# Shaping a helical minibinder for thiamine phosphate synthase

The target is a thiamine phosphate synthase from Acidobacteriaceae, and the binder is a 93-residue miniprotein. Every structure and binding effect described here is computed, not measured.

Target sequence: MQRYAITDRSMLGSTEPEREQALLAQVVQWVEAGIEWIQLREKDLAAEHMRLLARRVADRAGGSGTKLVINSMPAREALGCGADGVHLPGSTTSPGIEAALALGAIVTVSCHTLSEIEAARDAGAAAALWAPVFGKTMHGAMVQPGTGLAALQRACLAAASMPVFALGGVTTRNAPACVEAGAAGVAGIRIFQSSPVPSHAEQEWQRLKSLQ

Starting design: SNDDDDDLDEGMSFDEKLKKLKEMIKYYQQVLIDLKQKLKELKEKYKKNGGKDKALKKKIKRLKEEIKDAIKLIKSLKKKYEKVKEKKKKEEQ

The predicted pose of the binder on its target:
Amino acid sequence: MQRYAITDRSMLGSTEPEREQALLAQVVQWVEAGIEWIQLREKDLAAEHMRLLARRVADRAGGSGTKLVINSMPAREALGCGADGVHLPGSTTSPGIEAALALGAIVTVSCHTLSEIEAARDAGAAAALWAPVFGKTMHGAMVQPGTGLAALQRACLAAASMPVFALGGVTTRNAPACVEAGAAGVAGIRIFQSSPVPSHAEQEWQRLKSLQ
Amino acid sequence: SNDDDDDLDEGMSFDEKLKKLKEMIKYYQQVLIDLKQKLKELKEKYKKNGGKDKALKKKIKRLKEEIKDAIKLIKSLKKKYEKVKEKKKKEEQ
């Protein structure tokens, strides 16, 4: 299966320099582990900060087998930073996807309905992220219910040859069920973050790759 | 203008905000120094290789843009530092 890592630097340190240094080290680690996809997703950054971060990430991911897509940046700008393309929200219409593709960008799209899957497929998106598959908990309470594996299976069938990544509460333990439902792989933030023992995290990522 | 609305934590004191901004400025100033040194090294390599290596020329162009963005970020952070400093002054009056 493929692995789609999503960034969130806020969990990687207490100061902004610490967070950025840790994020860049994590990108290097993902590239070295052969992670297939990186989505740079840092929602609180001003444009000039996001551009600099995107360039620094692309410097580390470029020329590898890893695809880099940028969340919340126009496709022309993302390509200029050295990324392979962009990640677009589920509200993106087919013309929005097609416009990014026309610039030569790879496009991944968030999808929450079968209609969004079909639109992304027909527009030529490289992949869809289907969320949320499993429930999300905070402080021991369910804050967002999952749509479940049956809904994921229907999304994968509707996607036809377009890869679908399962997102939302995905762990190394429930990832096999996502593949059984037809997902091309799994996406997430915490599932791909380094543990206190980095060799353990890397072993888990390699185990994910071997799933069929 | 939509000058940077950097999310300084509203629960932070002015002194904590100033310290955070100073740490960020110092960090990116060092990043800028390192980028300029790398640019110098790449330009020397490009010239030594006869000035026809298209991949290296492209890398130099990207590095120049990275330097421009680092300069812009440092300037934006210094502007925010002065804004927080002015707010602290007004509240102490």

The binder lays two helices against a largely helical, highly charged surface. On its first helix, M24 rests on target E16, and V31 on target R56. Binder Y27 lies against target P17 and Q21 and hydrogen-bonds to R56, while binder Y28 hydrogen-bonds to target E20 and H49 and leans on L52.

On the second helix, E65 and E66 touch target R55, and D69 forms salt bridges with target R51 and R55. Binder A70 meets target L52, L73 covers target E48 and H49, and S76 hydrogen-bonds to target E48. Like charges approach where binder E66 faces target D59 and binder K72 faces target R51.

Each round makes replacements in the parent, the best design so far, and is judged against it.

Round 1. Once D9E + K54P + S76A is made, the predicted interaction with the target is about the same. Binder positions 9, in a loop, and 54, in the second helix, make no lasting target contact before or after. A76 lacks serine's hydroxyl and only grazes target E48, while binder D69 gains packing on target R55. The lost hydrogen bond appears dispensable in this combination. The starting design remains the parent.

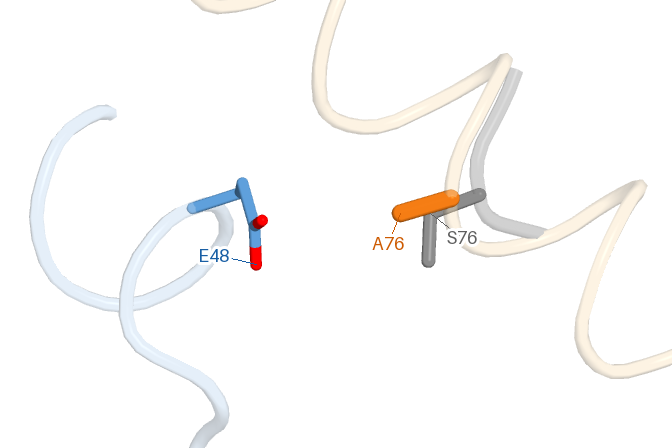
Binder replacement S76A beside target E48, with the old side chain gray, the new one orange and target residues blue. Throughout, dashed lines are the polar contacts of just the one model drawn; the description keeps to bonds found in a majority of the models.

Round 2. Adding D4E + K72R + L73Q should make binding much weaker, and no reliable placement on the target emerges. Loop residue D4 has no steady contact to lose, and arginine at 72 retains the positive charge that faces target R51. The likeliest cause is L73Q, which puts a polar amide where leucine covers target E48 and H49, although it is not tested alone. The parent stays.

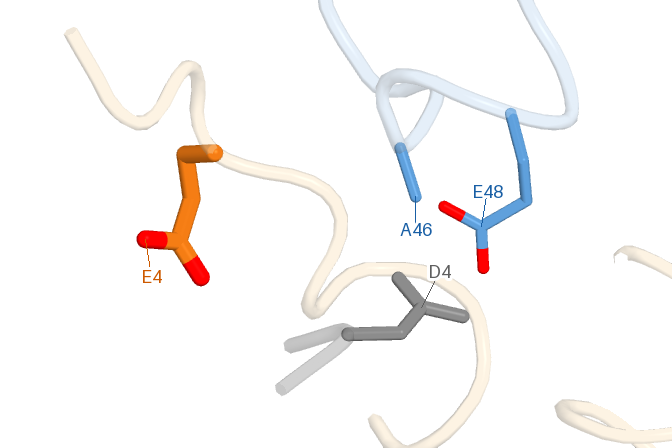
Binder D4E near target A46 and E48, with variant and parent superimposed.

Round 3. Y27I + Y28K + L73N brings a possible large loss of affinity, with no dependable binding arrangement in the model. Neither isoleucine nor lysine reproduces a tyrosine's broad ring and hydroxyl, which in the parent engage target E20, H49 and R56. Asparagine also shrinks the nonpolar surface at binder position 73. Both helices change together, so the blame cannot be divided. The variant is dropped.

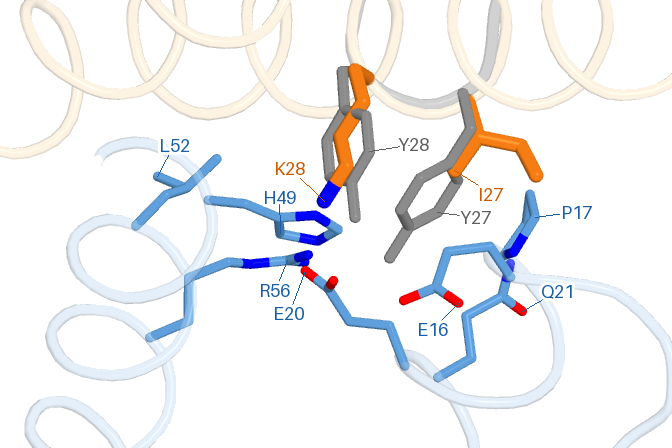
Binder Y28K and Y27I among target P17, E20, Q21, H49, L52 and R56, with variant and parent superimposed.

Round 4. With Y28T + D69Y + L73N, the predicted interaction is severely undermined, and the binder's position becomes uncertain. Threonine is probably too short to bridge target E20 and H49 as Y28 does. Tyrosine at 69 replaces a small acid with a bulky ring beside target R51 and L52, and leucine 73 is again missing. Any of these could contribute, and none is kept.

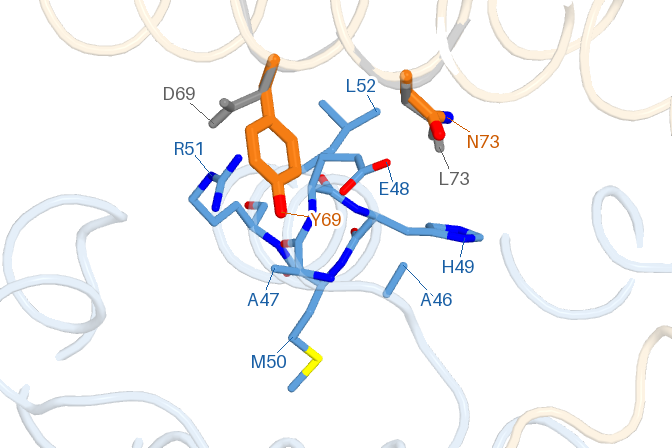
Binder D69Y and L73N near target E48, H49, R51 and L52, with variant and parent superimposed.

Round 5. A70F + L73N should weaken binding greatly, leaving no convincing docked structure. Binder A70 sits directly against target L52, where a phenyl ring may not fit. However, N73 also appears in rounds 3 and 4, so giving up leucine's packing may be explanation enough. The parent is unchanged.

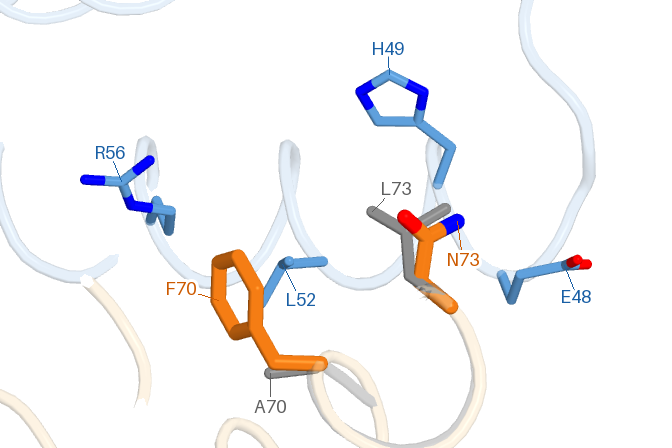
Binder L73N and A70F near target E48, H49, L52 and R56, with variant and parent superimposed.

Round 6. For D6A + D69A + K72E, the forecast is a gain in affinity. Binder A69 gives up the salt bridges to target R51 and R55 but still packs against L52, and binder E65 now pairs with R55. E72 only brushes target R51, so its likely contribution is relief from lysine's repulsion. Loop position 6 makes no steady contact in either form. The credit is shared, but evidently a design can surrender salt bridges and still come out ahead. This variant becomes the parent.

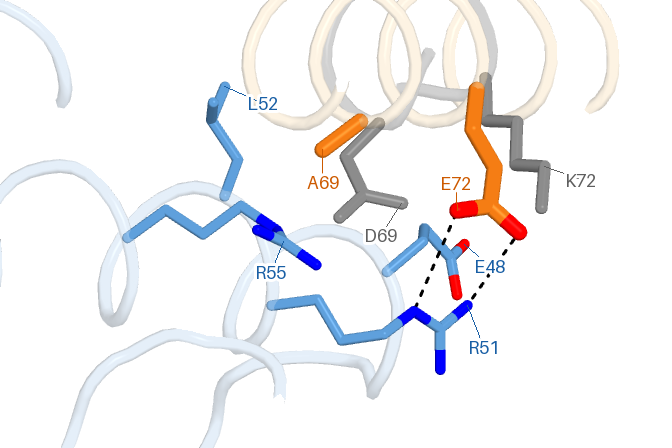
Binder D69A and K72E beside target E48, R51, L52 and R55.

Round 7. Once Y27W + E65R + E72A is made, the modelled interaction is drastically weakened and has no well-defined geometry. Arginine at 65 would set a positive charge against target R55, the former salt-bridge partner. Tryptophan at 27 is larger than tyrosine and lacks the hydroxyl suited to target R56, while A72 removes the acid near target R51. The round 6 design remains the parent.

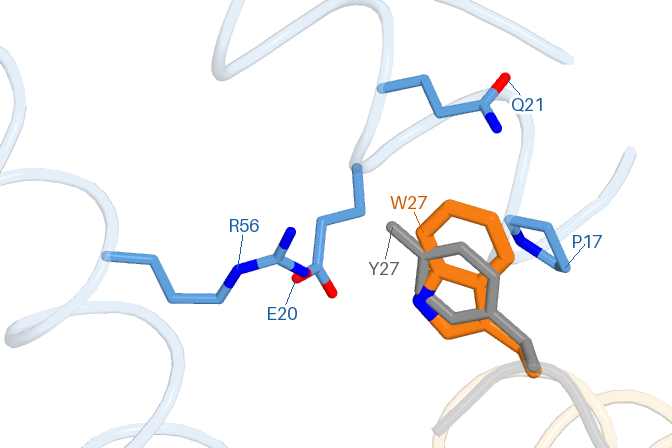
Binder Y27W with target P17, E20, Q21 and R56.

Round 8. Adding Y27F + L73W should make binding far weaker. The modelled binder docks differently: F27 lies against target L114, W130, T147 and A151, and W73 against target Q144 and P145. Losing the tyrosine's hydrogen bond to target R56, or crowding leucine's place with an indole, may disfavor the original site. The new hydrophobic contacts do not compensate, and the parent stands.

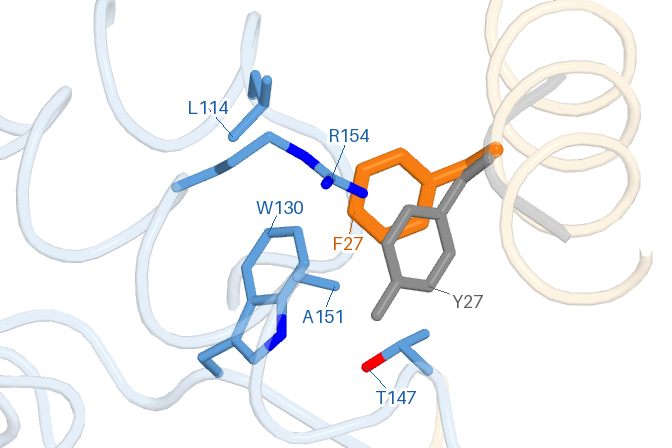
Binder Y27F with target L114, W130, T147 and A151, with parent and variant superimposed.

Round 9. Y28R + A70R points to a possible steep fall in affinity, and no credible complex is obtained. Both parent residues pack on target L52. Long, charged arginines are plausibly poor partners for that leucine, especially with target R56 nearby, and the tyrosine's hydrogen bonding to target E20 and H49 is also forfeited. Neither replacement is retained.

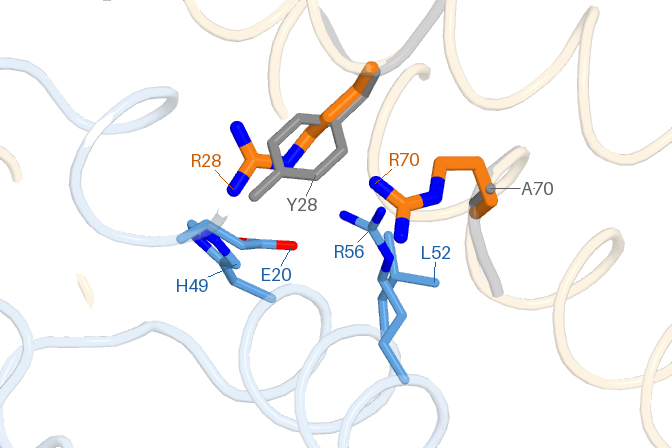
Binder Y28R and A70R near target E20, H49, L52 and R56, with variant and parent superimposed.

Round 10. With V31I + A69D + K89L, the predicted interaction is much poorer, and the binder shifts on the target. I31 still rests on target R56, and position 89 stays out of contact. D69 recovers its salt bridges to target R51 and R55 but no longer packs on L52. The contacts alone do not explain so large a loss, though D69 may repel binder E72, now one helical turn away. The parent is kept.

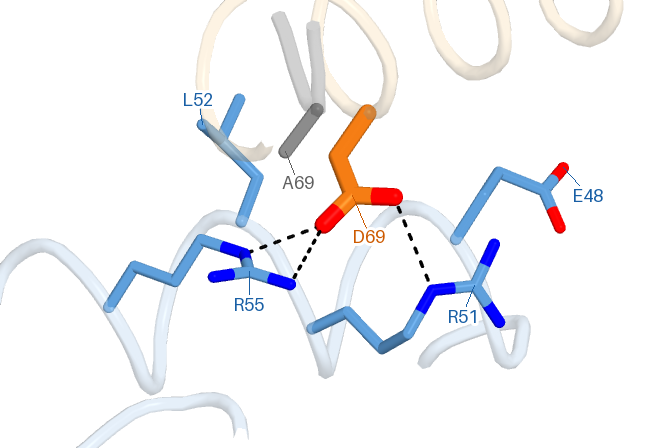
Binder A69D beside target E48, R51, L52 and R55.

Round 11. D7E + E72V + L73E should loosen binding considerably, and the binder finds no secure position. In the parent, L73 packs against target E48, H49 and L52, so glutamate there would trade nonpolar contact for a negative charge beside E48. V72 also removes the acid near target R51, while loop residue D7 has no steady contact in this parent. The variant is discarded.

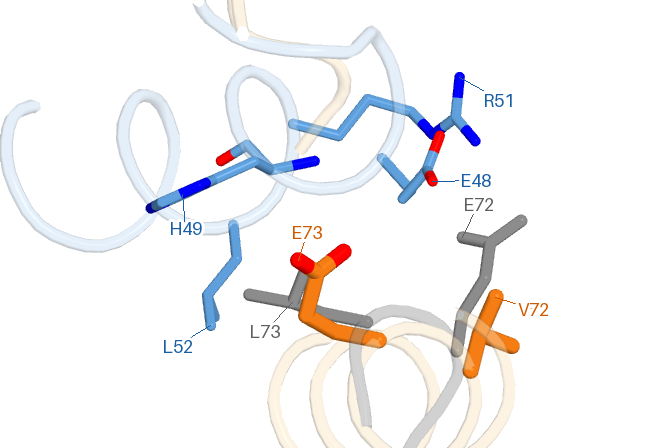
Binder L73E and E72V near target E48, H49, R51 and L52, with variant and parent superimposed.

Round 12. For E66A + L73M, a large loss of affinity is predicted. The binder moves to another surface, where A66 skims target A99 and A102, and M73 meets target T93. Alanine removes the charge conflict with target D59, but probably also the packing on R55, and flexible methionine may fill leucine's place less well. The parent carries on.

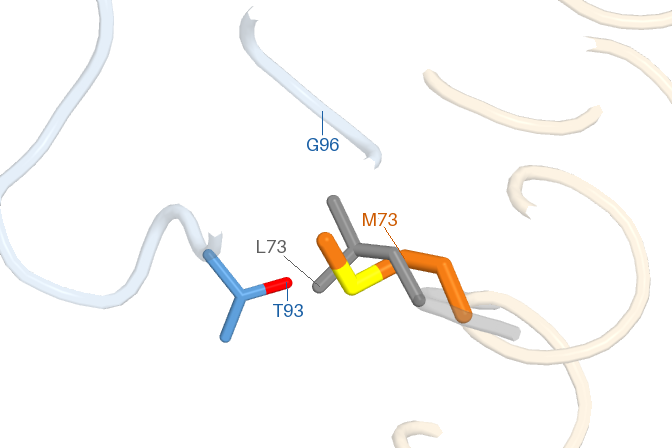
Binder L73M with target T93 and G96, with parent and variant superimposed.

Round 13. Once D9E + E66N is made, the predicted interaction is strengthened. Binder N66 keeps the packing on target R55 and hydrogen-bonds to both R55 and D59: a neutral amide can serve a base and an acid together. E9 lightly touches target R19, and the binder's loop settles in, with A6 on target A46 and D7 against target L45, bonding backbone to backbone with D44. Binder S76 loses its hydrogen bond to target E48. Since D9E also appears in the neutral round 1, E66N is the likelier driver, though it is not isolated. This variant is the new parent.

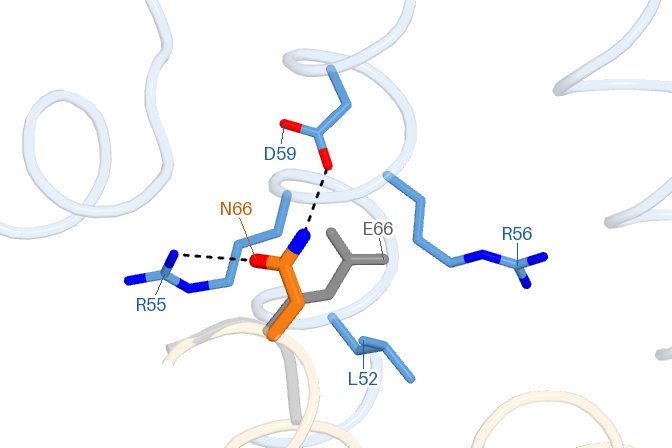
Binder E66N among target L52, R55, R56 and D59.

Round 14. Adding E23S + Y27I + E65T should make binding much weaker. The modelled binder relocates, bringing S23 to target T113, I27 to target T147, and T65 just within reach of target M142. The original E23 only brushes target T15 and P17. The more probable causes are therefore the loss of Y27, which spans target P17, E20, Q21 and R56, and of the salt bridge from E65 to target R55. The parent stays.

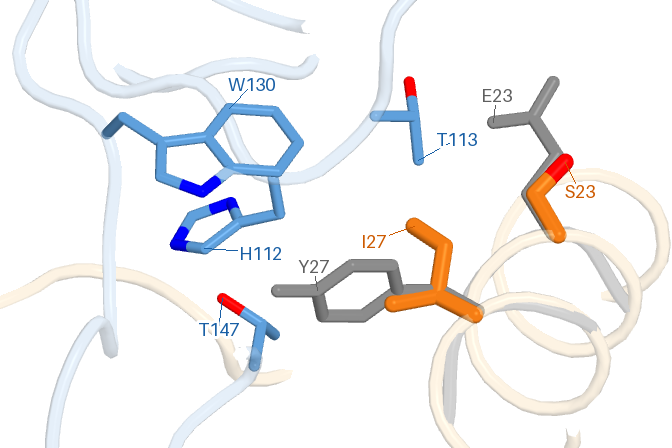
Binder Y27I and E23S with target H112, T113, W130 and T147, with parent and variant superimposed.

Round 15. V31L + L73M carries a possible loss of affinity. L31 still meets target R56, M73 still covers target E48, H49 and L52, and binder S76 regains its hydrogen bond to E48. However, binder Y27 loses its packing on target E20, and A70 its packing on target L52, suggesting that the altered side chains disturb their neighbors' fit. Methionine is thus compatible with this site, so it may not alone explain the move in round 12. The variant is set aside.

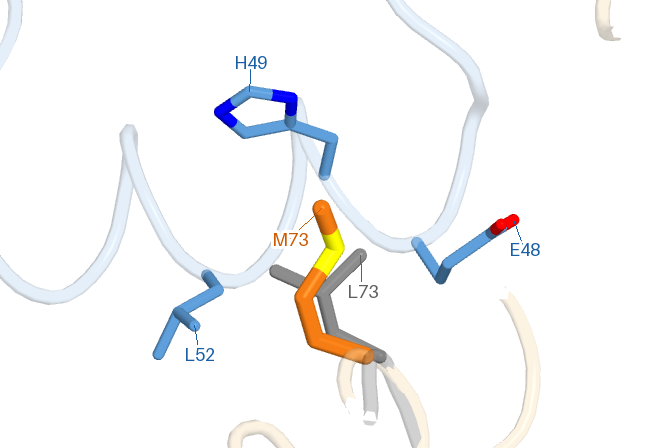
Binder L73M against target E48, H49 and L52.

The best design is that of round 13, carrying D6A + D9E + E66N + D69A + K72E. It is predicted to bind far better than the starting design, with a confidently modelled interface.

Final design: SNDDDADLEEGMSFDEKLKKLKEMIKYYQQVLIDLKQKLKELKEKYKKNGGKDKALKKKIKRLKENIKAAIELIKSLKKKYEKVKEKKKKEEQ

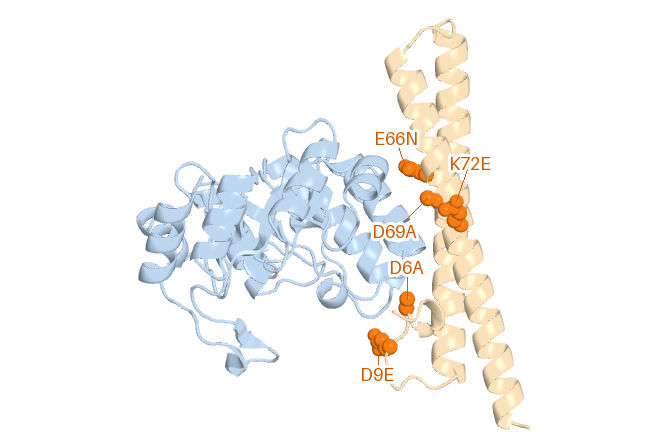
The final complex, with the target pale blue, the binder pale orange and side chains that differ from the start shown as orange spheres.

For this target, the predictions favor a close-fitting core around target H49, L52 and R56. Binder Y27 and Y28 supply rings and hydrogen bonds, V31 rests on R56, L73 supplies nonpolar cover, and small alanines at 69 and 70 meet L52. Every variant altering 27, 28, 31, 70 or 73 fares worse, though always with other replacements present.

Around that core, the predictions favor matched polar groups: an acid at binder 65 for target R55, a neutral amide at 66 between target R55 and D59, and an acid at 72 near target R51. In the final model, binder K20 pairs with target E16, binder R62 with target D59, and the loop at binder 6 and 7 rests along target D44 to A46. They disfavor removing the tyrosines, adding bulk against target L52, making position 73 polar, and facing like charges across the interface.